Researcher: What surface does the binder cover?

Modeller: A patch of strands and neighbouring loops on an RNA-binding S4 domain-containing protein from Alphaproteobacteria. The binder is a nanobody, numbered sequentially along its chain. All structures and binding outcomes here are computed, not measured.

Researcher: The target sequence is: MSEEADRARLDVWLWRARFFKTRSLATEFVSRKGVRLARGGLAVRKIDKPGYTIAPGDVLAFAIAGHPFHVEILALGVRRGPASEAVLLYNTAISRDEVDLSGQRGHIGAEKLLRSHR

The starting nanobody is: EVQLVESGGGVVQPGGSLRLSCAASGFTFGNYLMYWYRQAAGIERELIASITLSGRTYYVDSVKGRFTISRDNSENTMYLQMNSLRAEDTGLYYCAALDLRALLLPSDEFLYWGQGTLVTVSS

The predicted pose of the binder on its target:
């Protein structure tokens, strides 16, 4: 099995997944707005390179016209197909069926944790 | 709010096994990326394993093949099965959870952390 079959460009994937109508719009979006990426082995970071190689298991966060998206890449796809095919390329990391998200807040105390062990 | 509590740490001989647990509470679950980190004395905390909502896993090379991360969303619990333990695996083991919604807010902190559980591999 080829490792290249499991990897694709970020902008192409966003287009295949139908977040953008054209590849050029996806390319421009990544360049100008960036996409946050969470990947095992890497710190969470903002990607502004449209050709950045993504893989299944990557989680993306971005906002289009103020509408937030949080998605896990499930498959790379081979084309920009219909919407019924495109929705199979990702899982929504924050599900529409989740209990009330407006009441959930995260406070990360890395400092607190580190101090308890010095 | 989310709380993470690790358990299962202890003292084992080289070549032994331990199973760590991370119990999560604070909301209904399955919507978070989950991580295991470890910290040896005098060293920065390092990521060692992660698991996505769909169950896709990542391991750093030093633990690949020896450690297995898993999650049971119905019990809101993540596990780390550690086999073939070595002296260099000694350290404080933390679970963490990534709140993806915080990535799009003006916040520098994205992870919930547990308090840690100590693993000692005695020679």
């Amino acid at each position: 099995m080829s490792e290249e079959a499991d990897r694709a460009r970020l902008d192409v994937w966003l287009w295949r997944a139908r977040f953008f109508k054209t590849r050029s719009l996806a390319t421009e979006f990544v360049s100008r707005k960036g996409v946050r990426l969470a990947r095992g082995g890497l710190a969470v970071r903002k990607i502004d390179k449209p050709g950045y190689t993504i893989a299944p298991g990557d989680v993306l966060a971005f906002a289009i016209a103020g509408h937030p998206f949080h998605v896990e890449i499930l498959a790379l796809g081979v084309r920009r197909g219909p919407a019924s095919e495109a929705v199979l390329l990702y899982n929504t990391a924050i599900s529409r069926d989740e209990v009330d998200l407006s009441g959930q807040r995260g406070h990360i105390g890395a400092e607190k944790l580190l101090r308890s062990h010095r | 709010e989310v709380q993470l509590v690790e358990s299962g740490g202890g003292v084992v001989q080289p070549g032994g096994s331990l199973r760590l647990s991370c119990a999560a509470s604070g909301f209904t679950f399955g919507n978070y990326l989950m991580y295991w980190y470890r910290q040896a004395a005098g060293i920065e905390r390092e990521l060692i394993a992660s698991i996505t909502l769909s169950g896709r896993t990542y391991y750093v090379d030093s633990v690949k093949g020896r450690f297995t991360i898993s999650r049971d969303n119905s019990e809101n619990t993540m596990y780390l099965q550690m086999n073939s333990l070595r002296a260099e695996d000694t350290g404080l083991y933390y679970c963490a959870a990534l709140d993806l919604r915080a990535l799009l807010l003006p916040s520098d902190e994205f992870l919930y952390w547990g308090q840690g559980t100590l693993v000692t591999v005695s020679s």

What does L53F/L100H/R101L do? These binder positions start against target Ala93, Val59 and His70, and Ile94, respectively.

Modeller: The variant is predicted to bind worse. It has no reliable pose, so contacts cannot explain the loss.

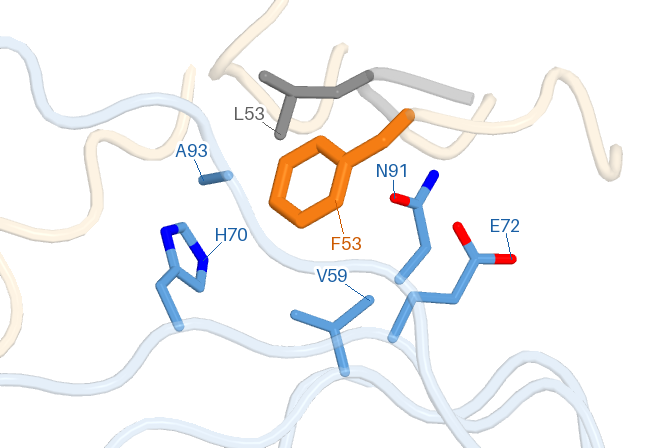
L53F near target Glu72 and Ala93, with the old side chain gray, the new one orange and target residues blue. The close-ups each come from a single predicted structure, whose polar contacts are dashed; the discussion ignores those that don't recur across predictions.

Researcher: And L53A/Y58S/R101Q? Besides the residues touching target Ala93 and Ile94, it replaces CDR2's Tyr58, which rests on target Gly40 and Gly41.

Modeller: The modelled interaction gets much weaker. No dependable placement emerges, and no single edit can be blamed.

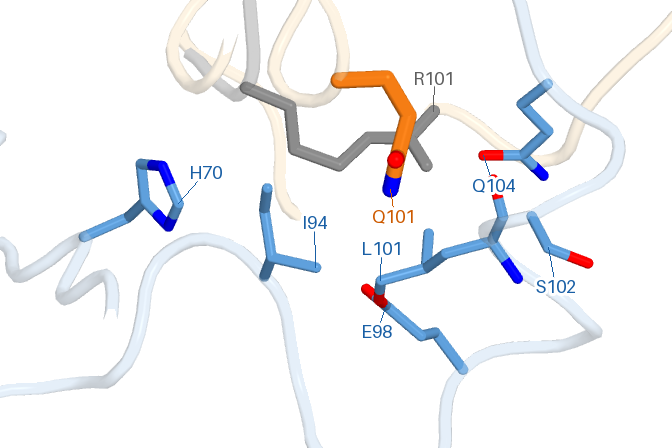
R101Q overlaid on the earlier pose, near target His70 and Ile94.

Researcher: Y58G/F110L changes that same tyrosine and binder Phe110, which grazes target Arg36.

Modeller: The pair is expected to reduce affinity sharply. Two aromatic rings go, but without a trustworthy pose the cause stays open.

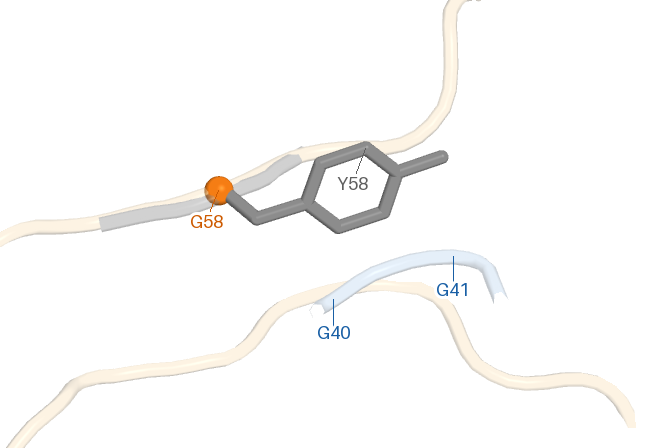
Y58G overlaid on the earlier pose, beside target Gly40 and Gly41.

Researcher: What about N31G/L103P/L111W? Binder Asn31 skims target Ala93, Ile94 and Glu98, while binder Leu111 has no consistent partner. CDR3's Leu103 touches target Val44 and Ala61 and makes a backbone hydrogen bond to Arg36.

Modeller: It is predicted to be strongly deleterious, and the pose is uncertain. Proline lacks an amide hydrogen and restricts the backbone, so it might disturb that bond, though its effect is not isolated.

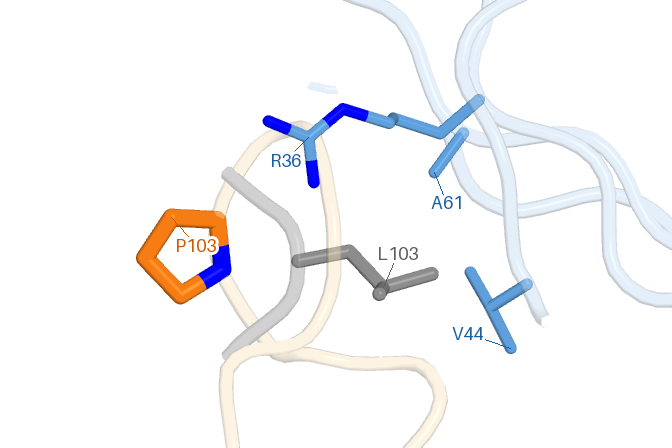
L103P overlaid on the earlier pose, with target Arg36, Val44 and Ala61.

Researcher: L100V shortens the CDR3 leucine lying against target Val59 and His70.

Modeller: The modelled interaction gets stronger, making this the current lead. The valine keeps target Val59, and the pose shifts. Binder Leu53 gains a backbone hydrogen bond to target Glu72, while binder Arg101 and Leu103 reach target His70 and Ala38, respectively. A smaller side chain may let its neighbours settle closer.

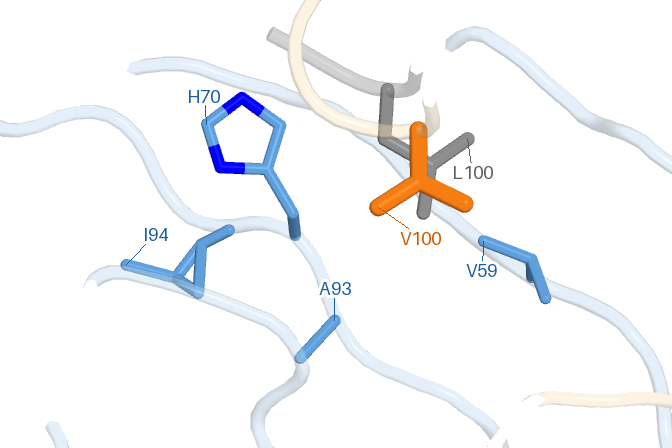
L100V beside target Val59 and His70.

Researcher: L104V makes the same swap where the leucine meets target Ala61, Phe62, Pro68 and His70.

Modeller: Here it is predicted to bind far worse. Valine only brushes target Ala61, and binder Phe110 loses its contact with target Val44. This largely nonpolar patch probably needs leucine's reach.

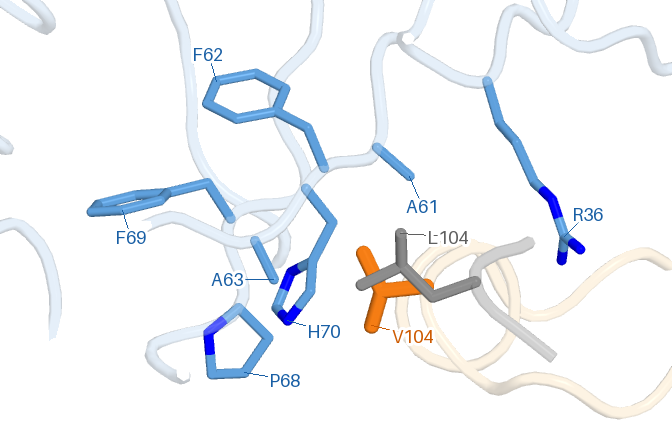
L104V among target Ala61, Phe62, Pro68 and His70.

Researcher: What of R101L, with the arginine now against target His70?

Modeller: It is expected to enhance affinity and is carried forward. Leucine touches both His70 and Ile94 of the target, whose ring and hydrocarbon surfaces plausibly suit it better than a charged residue.

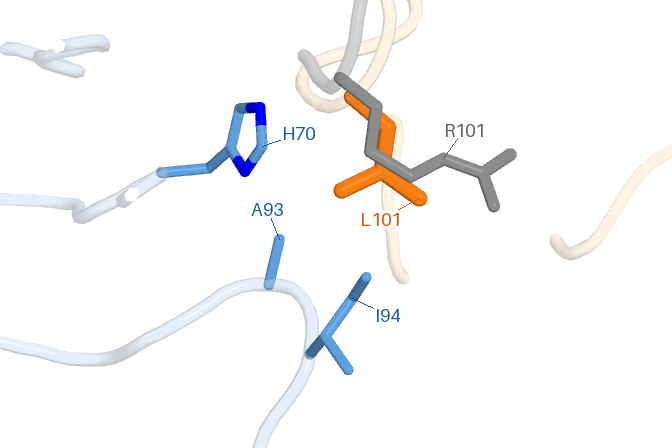
R101L near target His70, Ala93 and Ile94.

Researcher: Y58D puts an acid in place of the ring over target Gly40 and Gly41.

Modeller: That is predicted to be beneficial and joins the current lead. The aspartate has no lasting target contact. Elsewhere, binder Asn31 gains target Ile94, binder Arg56 hydrogen-bonds to the backbone of target Pro56, and binder Thr52 leaves target Gly57. The benefit may therefore be indirect.

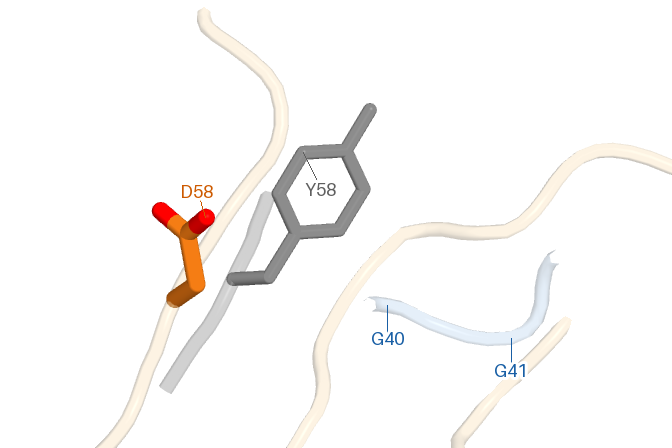
Y58D with target Gly40 and Gly41.

Researcher: How does L104N fare? The leucine currently covers target Ala61, Phe62 and Pro68.

Modeller: The modelled interaction weakens. Asparagine hydrogen-bonds to target His70, but the leucine's packing goes, as does binder Asn31's contact with target Ile94. One polar bond apparently cannot repay the lost nonpolar fit.

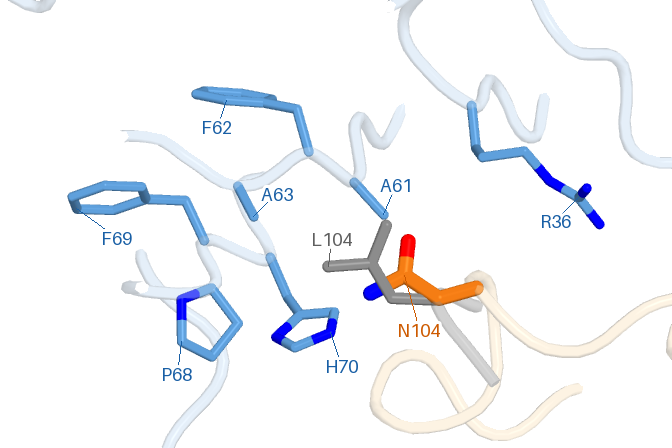
L104N among target Ala61, Phe62, Pro68 and His70.

Researcher: L101A trims a leucine that, in the current lead, sits against target His70 and Ser95.

Modeller: A large drop in affinity is expected. Alanine scarcely reaches target His70 and Ile94. Binder Arg56 also loses its bond to target Pro56, and binder Leu103 leaves target Ala38, so leucine's bulk may help seat both loops.

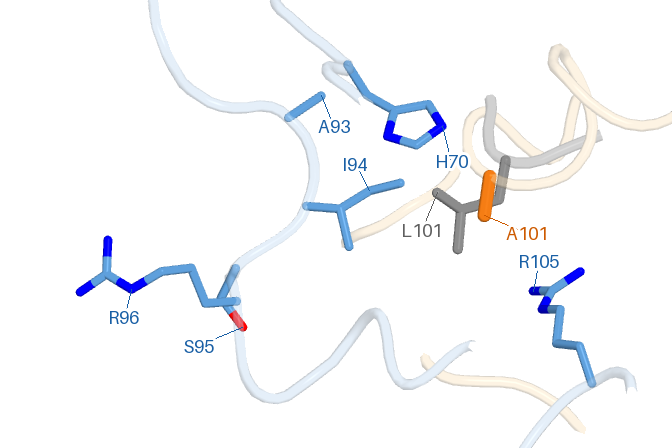
L101A near target His70, Ile94 and Ser95.

Researcher: And L101Q, starting from those same contacts?

Modeller: It is predicted to bind worse. Glutamine hydrogen-bonds to the backbone of target Ile94. With alanine costlier still and arginine also behind leucine, the site seems to favor both size and nonpolar character.

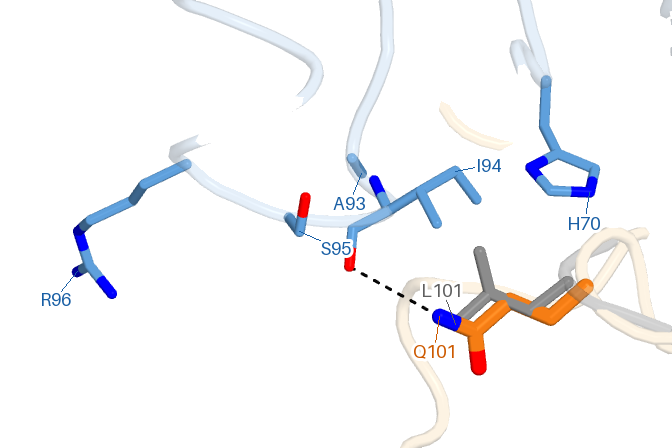
L101Q near target His70, Ile94 and Ser95.

Researcher: Y35V replaces a CDR1 tyrosine lying on target Gly40 and Gly41.

Modeller: The edit is predicted to be highly deleterious. The valine and binder Leu98 and Leu111 now meet target Leu42, while binder Leu103 loses target Ala38. Glycines leave their backbone exposed, and a flat ring probably covers it better than a short, branched side chain.

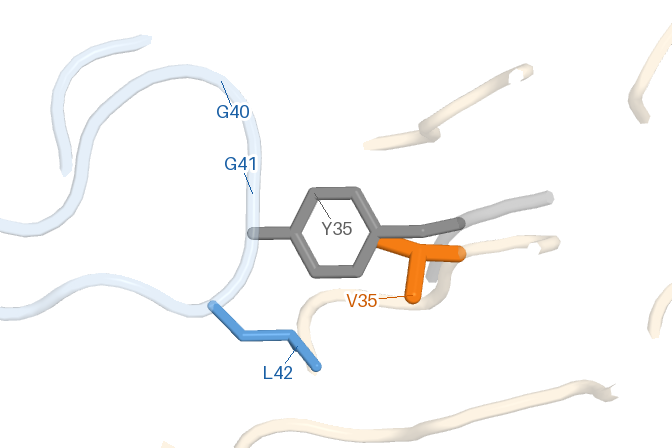
Y35V beside target Gly40, Gly41 and Leu42.

Researcher: What about D99Q/S107F? Binder Asp99 forms a salt bridge with target Arg96, and binder Ser107 has no regular partner.

Modeller: The modelled interaction becomes far weaker, with no convincing pose. Neutral glutamine cannot keep a salt bridge, a plausible cause, but the added phenylalanine could also contribute.

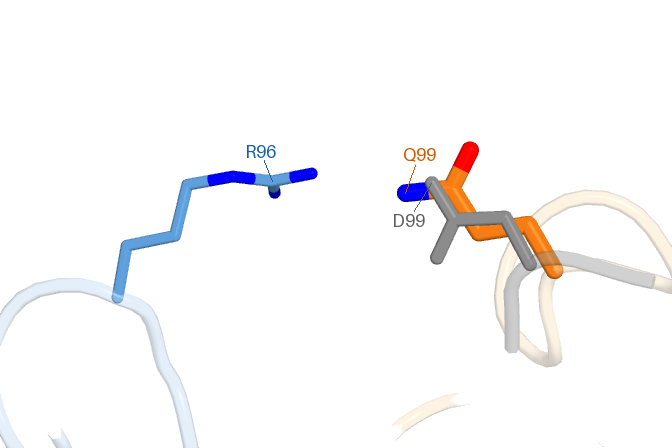
D99Q overlaid on the earlier pose, with target Arg96.

Researcher: Consider S54N/L105Y/F110W. Binder Ser54 hydrogen-bonds to target Glu72 through both backbone and side chain. Binder Leu105 grazes target Arg36, and binder Phe110 rests on target Val44.

Modeller: This variant is predicted to bind much worse. The asparagine touches target Leu74 but keeps only the backbone bond to Glu72. The tyrosine finds no stable partner, the tryptophan retains target Val44, and binder Leu47 gains target Gly41. Losing the hydroxyl's bond to the carboxylate may matter, although the three edits cannot be separated.

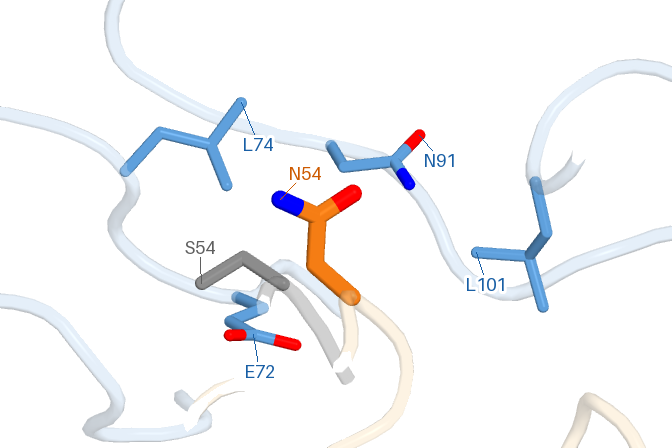
S54N near target Glu72 and Leu74.

Researcher: And T28I/G30S/L105E? Binder Thr28 and Leu105 lightly touch target Val99 and Arg36, respectively, while binder Gly30 makes no persistent contact.

Modeller: Together they are expected to enhance affinity, and all are kept. The isoleucine lies against target Arg96, the serine brushes target Ile94, and the glutamate makes a backbone hydrogen bond to target Arg36, with no salt bridge evident. These gains may outweigh binder Arg56's lost bond to target Pro56, but no one edit earns the credit.

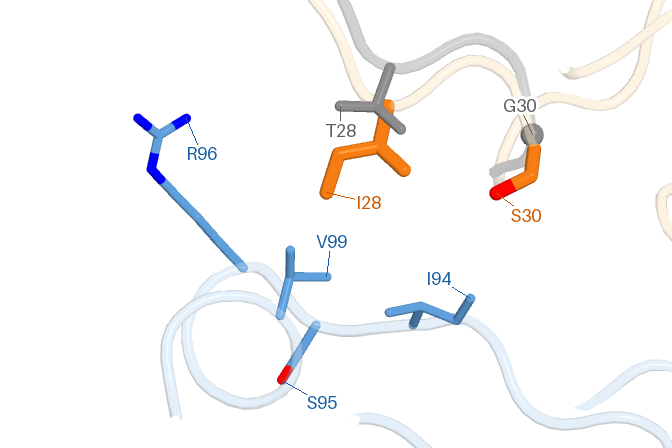
T28I/G30S near target Ile94, Arg96 and Val99.

Researcher: Y32L/D58N changes two binder residues that have no sustained contact with the target.

Modeller: The pair is predicted to be beneficial and enters the current lead. Neither new residue engages the target consistently, and binder Val100 loses a contact it had regained with target His70. The contacts do not explain this gain.

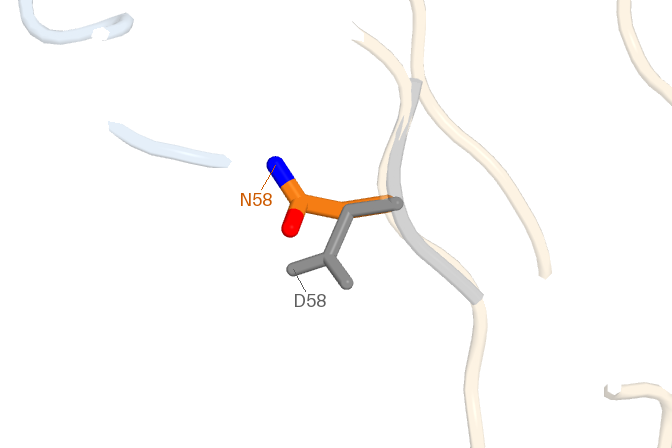
D58N, with no target residue close enough to be drawn.

Researcher: Which design is best overall?

Modeller: The one carrying T28I/G30S/Y32L/Y58N/L100V/R101L/L105E. It is predicted to bind far better than the start, with a confidently modelled interface.

Its sequence is: EVQLVESGGGVVQPGGSLRLSCAASGFIFSNLLMYWYRQAAGIERELIASITLSGRTNYVDSVKGRFTISRDNSENTMYLQMNSLRAEDTGLYYCAALDVLALLEPSDEFLYWGQGTLVTVSS

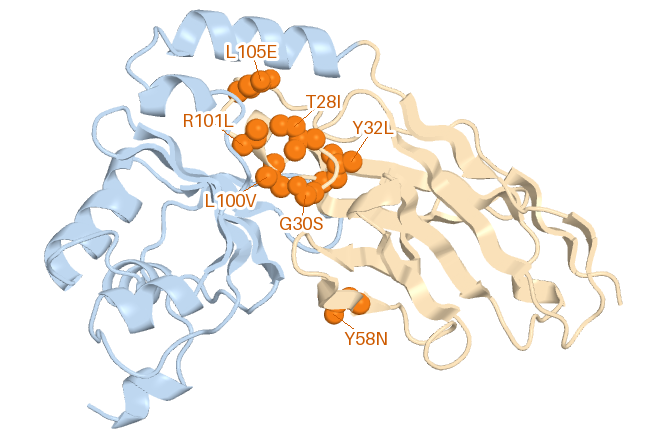
The whole final complex, with the target pale blue, the binder pale orange and side chains that differ from the start as orange spheres.

Researcher: So what does this target want from a binder?

Modeller: The predictions favor closely sized nonpolar side chains in CDR3 over the target's strands. That means valine at binder position 100 on target Val59, leucine at 101 on His70, and leucine at 104 on Ala61, Phe62 and Pro68. Binder Leu103 adds target Ala38, Val44 and Ala61, while binder Tyr35 spreads its ring over target Gly40 and Gly41.

Polar contacts surround this packing. Binder Thr52, Leu53 and Ser54 hydrogen-bond to target Glu72, and binder Leu103 and Glu105 make backbone bonds to target Arg36. In the binder, a small hydroxyl at 54, an acid at 99 and no proline at 103 look prudent, though that evidence comes only from combined edits. Position 58 needs no ring.

The predictions argue against shrinking binder residues 35, 101 or 104, or trading the leucines at 101 and 104 for polar side chains, even when a new hydrogen bond forms.